# Substitutions in a nanobody against a DnaA C-terminal domain-containing protein

A surface that mixes aromatic rings with charged groups poses a chemical problem: a binder must cover the nonpolar patches while giving any buried polar group a partner to replace water. The target here was the chromosomal replication initiator DnaA C-terminal domain-containing protein from candidate division WWE3 bacterium CG10_big_fil_rev_8_21_14_0_10_32_10. All structures and binding effects below were computed, and however plausible, none was measured.

Target sequence: MITTKIPYNRKVGLNICNNFLKLIDKNNITYLDLVFKTNEREAIGRRILIIIFLLEEYSIEGIVGKLKCGKSTVSIIKKDLSLYKGSREDLLTFLAKVYYEQFGKRKTLQTGGSRTISGTKQLFGLGNHNSDDNKPVPMYRI

Starting nanobody: QVQLVESGGGLVQAEGSLRLSCLVSGDVFRFIFLGWYRQAPGKQREFVARIAFDGSIEYADSVRGRFTISKDNSKKTLYLQMGSLQPEDTAVYYCRLLARTIYWGQGTQVTVSS

Folding the sequences together gives this model.
Amino acid sequence: MITTKIPYNRKVGLNICNNFLKLIDKNNITYLDLVFKTNEREAIGRRILIIIFLLEEYSIEGIVGKLKCGKSTVSIIKKDLSLYKGSREDLLTFLAKVYYEQFGKRKTLQTGGSRTISGTKQLFGLGNHNSDDNKPVPMYRI
Amino acid sequence: QVQLVESGGGLVQAEGSLRLSCLVSGDVFRFIFLGWYRQAPGKQREFVARIAFDGSIEYADSVRGRFTISKDNSKKTLYLQMGSLQPEDTAVYYCRLLARTIYWGQGTQVTVSS
């Protein structure tokens, strides 16, 4: 008798995760809350930011200071990125869009955030950053 | 509909100064990076200076101490103040905005004569 069961292994787990990501959309986005733990989602978000800064040619030291991450973590991601064979510009454009969406018009008025996120609402003329003449006049709205 | 228009380029003698401007027009709420790149004849485009979303500023080593990047939010304008110019600074200078996508300006020529 031939069995049709497939034993669980790492390849099966990776394929299930990839299939989940292909099938997720606005109608089932809340399933993310059950499938990914908070710390896993935070790690993915930080990896995305690290990739964006690496594509912008920031030094490892610069990224470590901005994102509260380990130097070895950035070095590993830099190595992974060096092996990426797709268009770096297309990758940057996509990841930048992902990052940009967290600035939703009213949801950027948060009470706090990570070190890397908490500084963003001050970029557009709040007067705390090195801008020309240091005027707190927003160039763009939140 | 986002457009970047550079101006202020031209011919300047060595050790001179020049100020570049980049007018940002269109419906842009925020930026991730806003900065300057340059391309000399026969060379690859290279980073010059940028302002990040957190207000931090980065310069290429070749221009650090000579160039100053700034912006005026009320005029939607990015600036590059270039001092102590050398012939090696001769290039087309491009304004670049990373927001929802990457935007480039058309470039402005800077020529430094000896």

Numbering runs sequentially along each chain, without an antibody scheme. Initially, the binder's CDR1 lay across a largely aromatic target surface, CDR2 faced the target's Glu56, Tyr58 and Lys66, and CDR3 followed the target helix from Glu89 to Glu101. Each candidate carried substitutions in the binder and was compared with the parent, the best design up to that point.

## Ile102Ala

Ile102Ala in CDR3 lowered predicted affinity. The isoleucine had rested against the target's Glu89 and Leu92, and a methyl group probably covered too little of that surface. The candidate gave no reliable binding geometry, so this could not be checked, and the parent was kept.

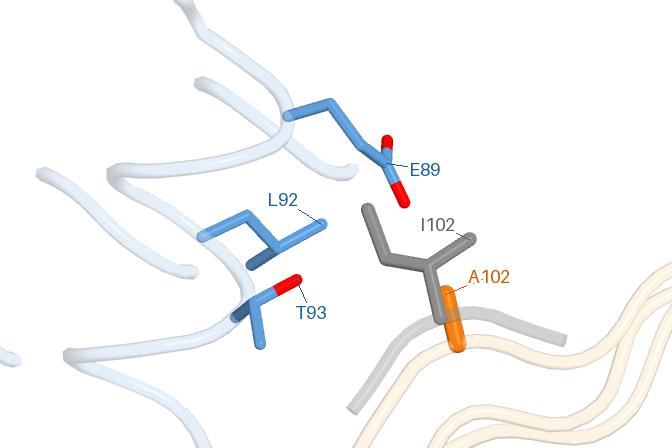
Ile102Ala near target Glu89, Leu92 and Thr93, with the old side chain gray, the new one orange and target residues blue. Here and below, any dashes link polar atoms that lie close in one sampled model; the description keeps to bonds found in a majority of the models.

## Arg50Asn

The calculation favored Arg50Asn in CDR2. Arginine had formed a salt bridge with target Glu56 and hydrogen bonds to its backbone and to target Tyr58. Asparagine hydrogen-bonded to both the backbone and side chain of Glu56 and still lay against Tyr58. The binder resettled, bringing its Val24, Gly26 and Ile32 to the target's Phe124, Thr120 and Tyr100, respectively. The shorter side chain may have allowed a closer fit worth more than the salt bridge. This candidate became the parent.

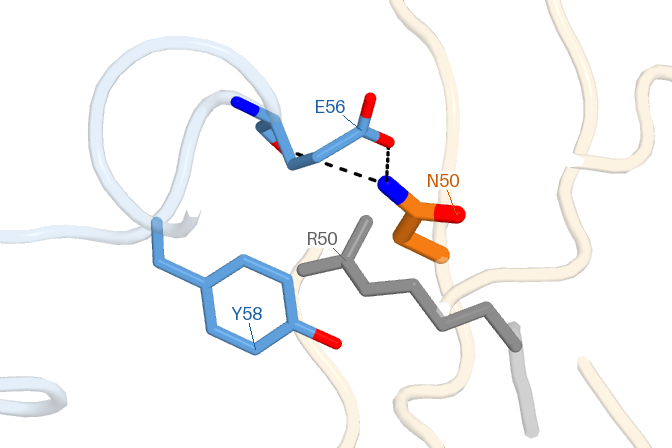
Arg50Asn beside target Glu56 and Tyr58.

## Ile32Leu + Phe53Met

Predicted affinity was higher with Ile32Leu + Phe53Met. In CDR1, leucine kept isoleucine's contacts with target Ala96, Tyr99 and Tyr100. In CDR2, the binder's Phe53 had met the target's own Phe53, whereas methionine reached target Phe103. Binder Arg30 lost its backbone hydrogen bond to Tyr100. More adaptable nonpolar side chains may have suited these rings, but neither substitution could be credited alone. Both were carried forward.

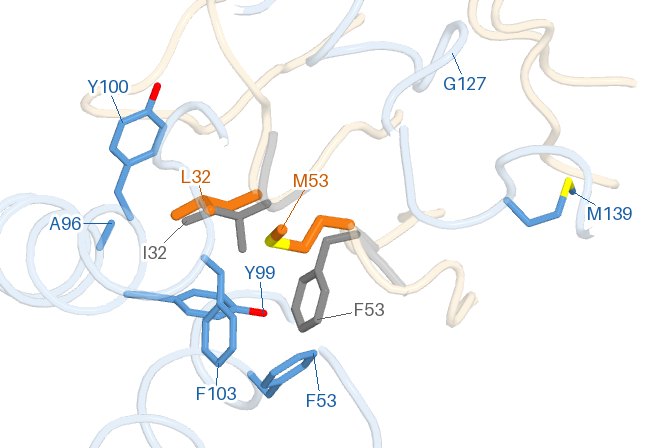
Ile32Leu + Phe53Met with target Phe53, Ala96, Tyr99, Tyr100 and Phe103.

## Phe33Tyr + Asn50Gly

Phe33Tyr + Asn50Gly was strongly disfavored by the calculation. Binder Phe33 in CDR1 had nestled among target Ile52, Phe53, Glu56, Tyr58 and Tyr99. An added hydroxyl may have been hard to bury there, while glycine removed the amide that bonded to Glu56. With no dependable model of the complex, the causes stayed unresolved, and the pair was dropped.

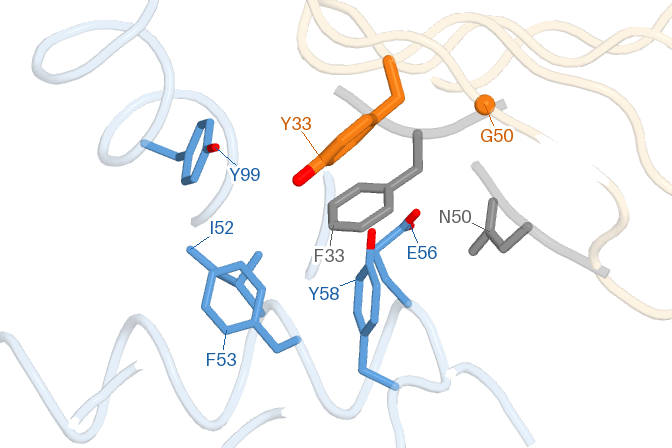
Phe33Tyr + Asn50Gly with target Ile52, Phe53, Glu56, Tyr58 and Tyr99.

## Arg30Met

Arg30Met in CDR1 raised predicted affinity. The parent's arginine had lain against target Gly104 and Gln122, while methionine settled on the rings of target Tyr100 and Phe103. A long, uncharged side chain plausibly covered this aromatic patch at a lower cost in lost hydration. Met30 joined the parent.

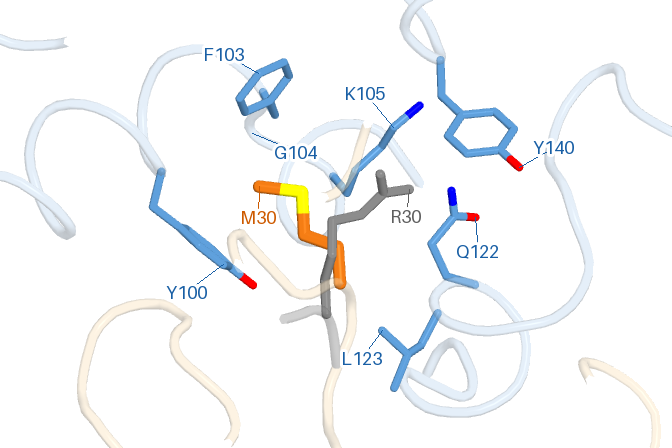
Arg30Met near target Tyr100, Phe103, Gly104 and Gln122.

## Ile57Thr

Ile57Thr in CDR2 left predicted affinity essentially unchanged. Although the binder moved, either residue only grazed target Tyr58, suggesting that polarity mattered little at this peripheral position. The parent stayed.

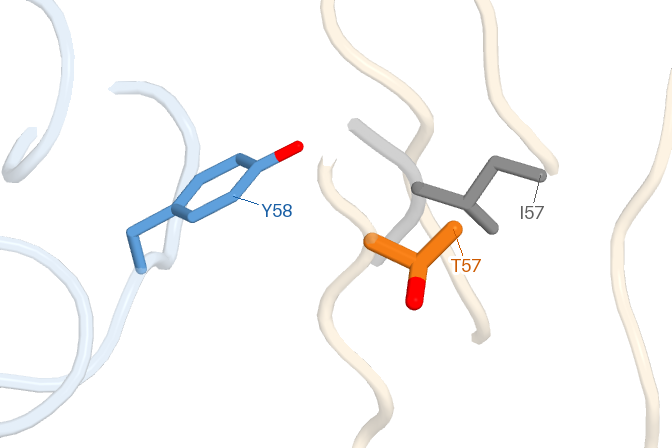
Ile57Thr beside target Tyr58.

## Leu34Ile

The calculation was indifferent to Leu34Ile in CDR1. Both isomers touched target Phe124, so the branching seemed unimportant. A repositioning brought binder Met53 against target Tyr99 without evident benefit, and leucine was retained.

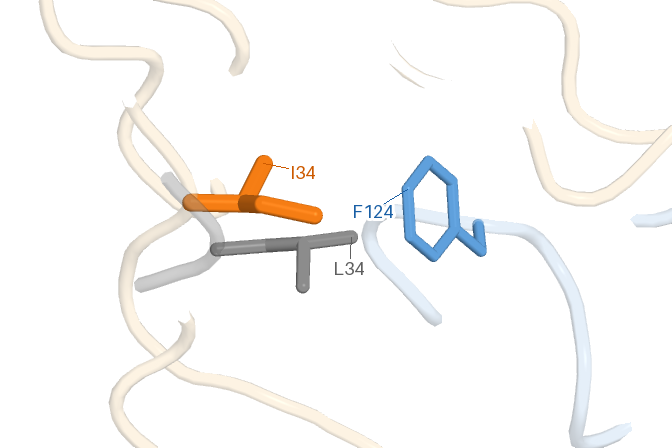
Leu34Ile beside target Phe124.

## Ile57Thr + Glu58Ser

With Ile57Thr + Glu58Ser in CDR2, predicted affinity stayed about level. Thr57 again only brushed target Tyr58. Binder Glu58 had hydrogen-bonded to the backbone and side chain of target Ser59; serine bonded instead to the backbone of target Glu57 and kept the Tyr58 contact. Binder Ala52 left target Phe53 as the complex adjusted. The exchange appeared roughly even and was not adopted.

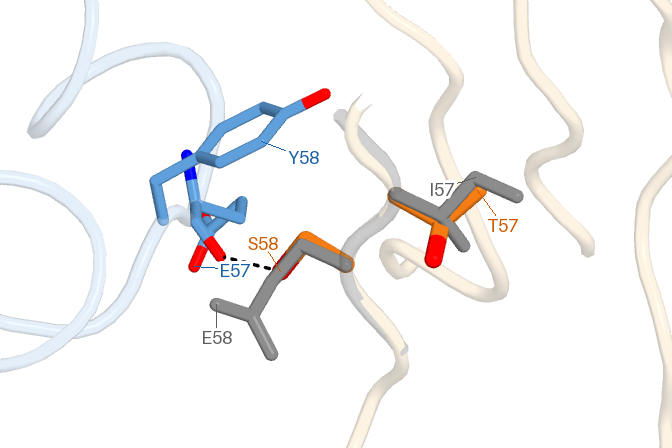
Ile57Thr + Glu58Ser near target Glu57 and Tyr58, with the old binder laid onto the new pose.

## Glu58Ser

On its own, Glu58Ser was also neutral in the calculation. Serine again traded target Ser59 for the Glu57 backbone, and a shift brought binder Val28 to target Leu123 and binder Met30 to target Gln122. A negative charge thus seemed unnecessary at binder position 58. The parent was unchanged.

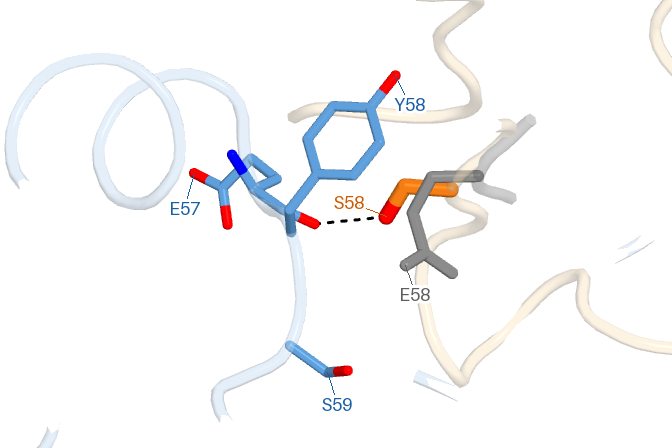
Glu58Ser with target Glu57, Tyr58 and Ser59.

## Asn50Arg + Glu58Ser

Predicted affinity was much lower for Asn50Arg + Glu58Ser. Arginine restored the salt bridge to target Glu56 and the hydrogen bond to target Tyr58, but serine now only skimmed target Tyr58 and Asp133. Binder Phe33, Phe47 and Ala52 lost contact with target Ile52, Glu57 and Phe53, respectively, although binder Ile102 gained target Leu92. Since Glu58Ser alone had been neutral, arginine was the likelier cause, perhaps because its bulk displaced neighboring residues. The candidate was discarded.

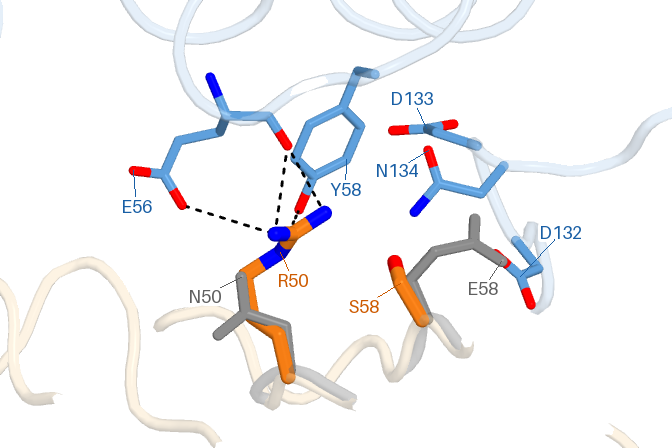
Asn50Arg + Glu58Ser near target Glu56, Tyr58 and Asp133, with the old binder laid onto the new pose.

## Leu98Phe

Leu98Phe in CDR3 sharply lowered predicted affinity. Leucine had fitted against target Glu56, Leu92 and Ala96, and phenylalanine lost Glu56. Binder Met30 and Ala99 came away from target Tyr100, and binder Lys76 from target Phe124, though binder Met53 gained target Tyr99. The ring was probably too large and pushed the partners out of register. Leucine stayed.

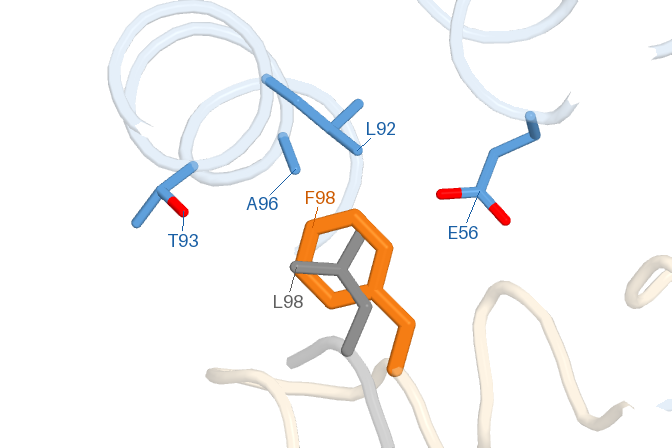
Leu98Phe with target Glu56, Leu92 and Ala96.

## Leu32Ile + Ser56Thr

The calculation heavily disfavored Leu32Ile + Ser56Thr. By now binder Leu32 also reached target Phe103, a contact isoleucine lacked. In CDR2, threonine kept serine's hydrogen bonds to target Tyr58 and Lys66 and also leaned on Tyr58. The binder shifted, its Ala99 leaving target Tyr100 as its Met53 met target Tyr99. Branching near the backbone may have hindered the fit at either position, and neither substitution was kept.

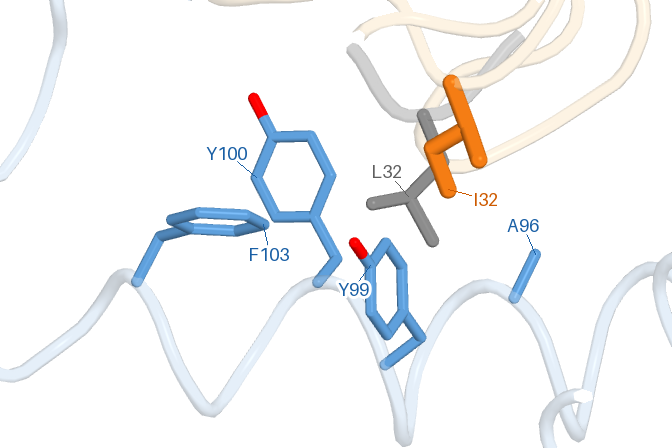
Leu32Ile with target Ala96, Tyr99, Tyr100 and Phe103.

## Met30Ser + Leu34Ile

Met30Ser + Leu34Ile gave lower predicted affinity. Serine made only glancing contact with target Tyr100 and Phe103, which methionine had covered, and Ile34 lost steady contact with target Phe124. Binder Leu32 also slipped off Phe103, while binder Met53 gained target Tyr99. Because Leu34Ile alone had been neutral, the short, polar serine was probably responsible. The parent stood.

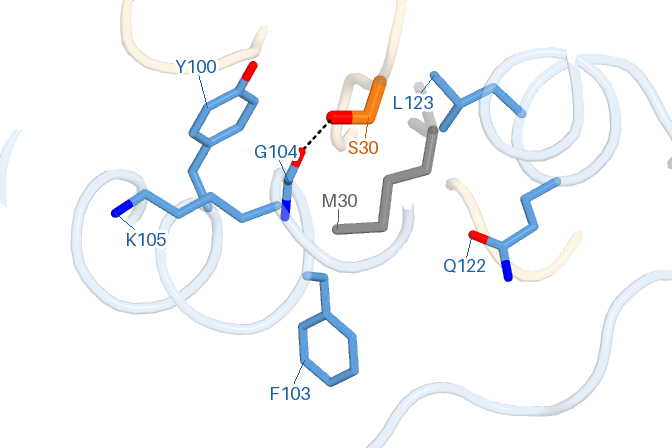
Met30Ser near target Tyr100, Phe103, Gly104 and Leu123.

## Phe29Ile

Phe29Ile in CDR1 made no appreciable difference to predicted affinity. The ring had lain against target Arg106 and Gln122; after a shift, Ile29 instead formed a hydrogen bond between its backbone and that of target Leu123. These may have offset each other, and phenylalanine remained.

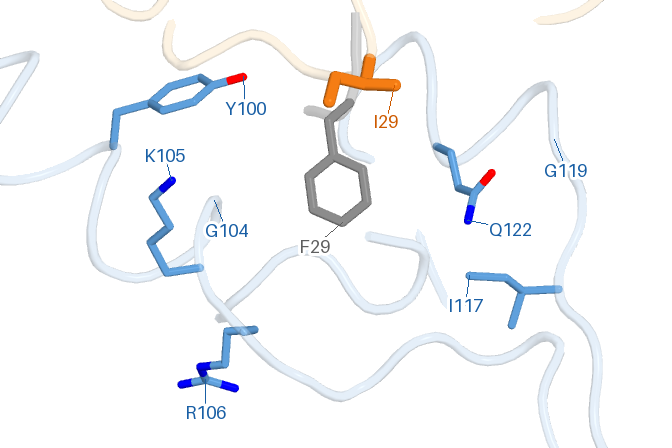
Phe29Ile near target Arg106, Ile117 and Gln122.

## Gly55Glu + Glu58Tyr

For Gly55Glu + Glu58Tyr in CDR2, predicted affinity was far lower. Binder position 55 had no lasting target contact in either form. The new tyrosine kept the hydrogen bonds to target Ser59 and spread over target residues 57 to 59, and binder Met30 gained a backbone hydrogen bond to target Tyr100. However, binder Asn50 lost the target's Glu56 backbone and Tyr58, and binder Ala52 lost target Phe53. Either the added bulk or the loss of glycine's flexibility could have unseated CDR2. The pair was set aside.

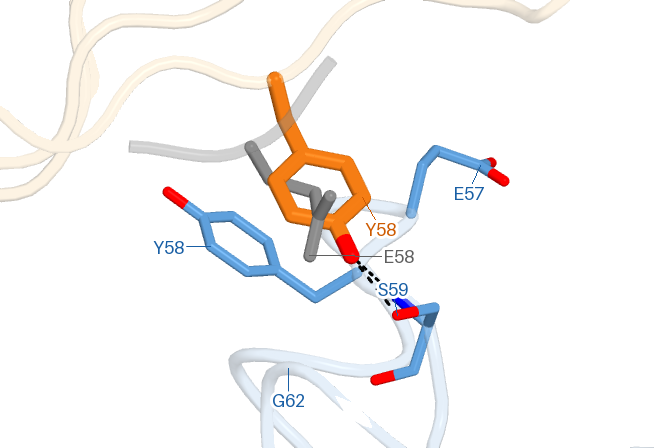
Glu58Tyr with target Glu57, Tyr58 and Ser59.

## Leu98Val

Leu98Val was neither favored nor disfavored by the calculation. Valine lost target Leu92 and only lightly met target Glu56 and Ala96, but binder Ile102 moved from target Glu89 to Leu92, possibly compensating. The site seemed to tolerate shrinkage better than enlargement. The parent kept leucine.

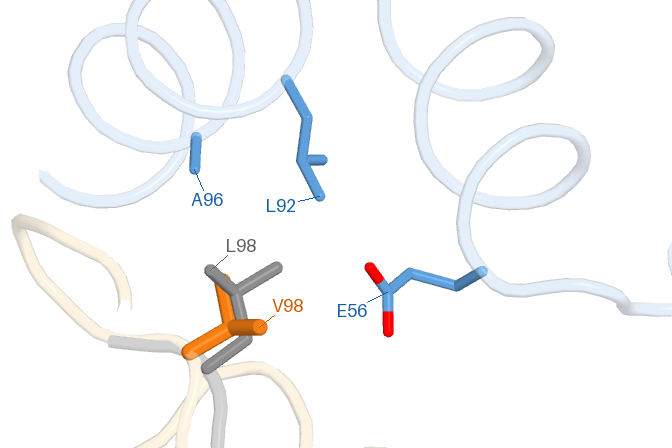
Leu98Val with target Glu56, Leu92 and Ala96.

## Leu32Tyr

A large drop in predicted affinity followed Leu32Tyr. Tyrosine retained target Ala96, Tyr99 and Tyr100 and added a hydrogen bond to the Tyr100 backbone, but lost target Phe103. Binder Ala99 left Tyr100, while binder Met30 gained target Gly104. As with isoleucine, the shape apparently matched this aromatic cluster less well than leucine's, so the parent was retained.

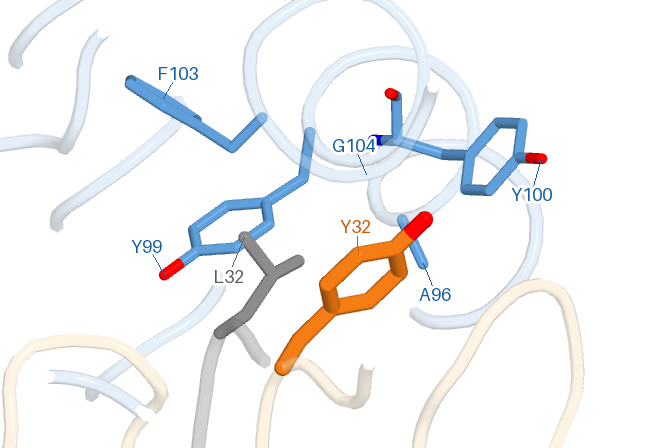
Leu32Tyr with target Ala96, Tyr99, Tyr100 and Phe103.

## Phe29Trp + Met30Glu

Phe29Trp + Met30Glu was disfavored by the calculation. Tryptophan found no steady partner in place of target Arg106 and Gln122, and glutamate kept target Tyr100 but not Phe103. Binder Leu32 also lost Phe103, and framework residues Asn73 and Lys76 left target Phe124. A charge on the aromatic patch was a plausible liability, but its effect could not be separated from tryptophan's. Neither was adopted.

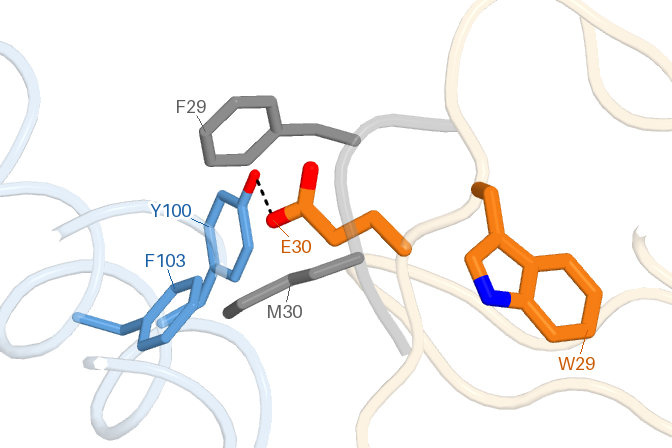
Phe29Trp + Met30Glu near target Tyr100 and Phe103, with the old binder laid onto the new pose.

## The final design and the target's preferences

The best design carried Arg30Met + Ile32Leu + Arg50Asn + Phe53Met. Its predicted affinity was much higher than that of the starting nanobody, and its interface was modelled with moderate confidence.

Final sequence: QVQLVESGGGLVQAEGSLRLSCLVSGDVFMFLFLGWYRQAPGKQREFVANIAMDGSIEYADSVRGRFTISKDNSKKTLYLQMGSLQPEDTAVYYCRLLARTIYWGQGTQVTVSS

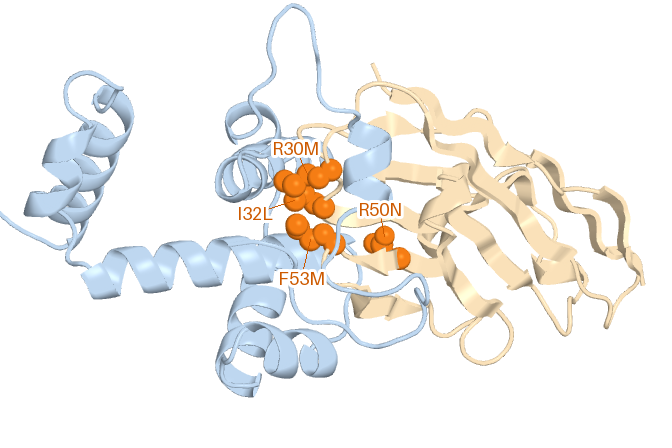
The final complex, with the target pale blue, the binder pale orange and side chains that differ from the start as orange spheres.

The predictions favored flexible, nonpolar side chains over the target's Tyr100 and Phe103, supplied by binder Met30, Leu32 and Met53. At target Glu56 they favored a compact amide at binder position 50, with binder Arg96 still providing a salt bridge. Binder Phe33 covered target Ile52 and Phe53, while binder Asp54 and Ser56 paired with target Lys66, though none of these was varied alone. In CDR3, leucine or valine suited position 98, and isoleucine was preferred to alanine at 102. Binder positions 29, 34, 57 and 58 tolerated the single substitutions tried.

The calculations argued against arginine at binder position 50, aromatic rings at 32 or 98, and probably charged or small polar residues at 30. An extra hydrogen bond or salt bridge did not rescue candidates that lost the surrounding nonpolar contacts.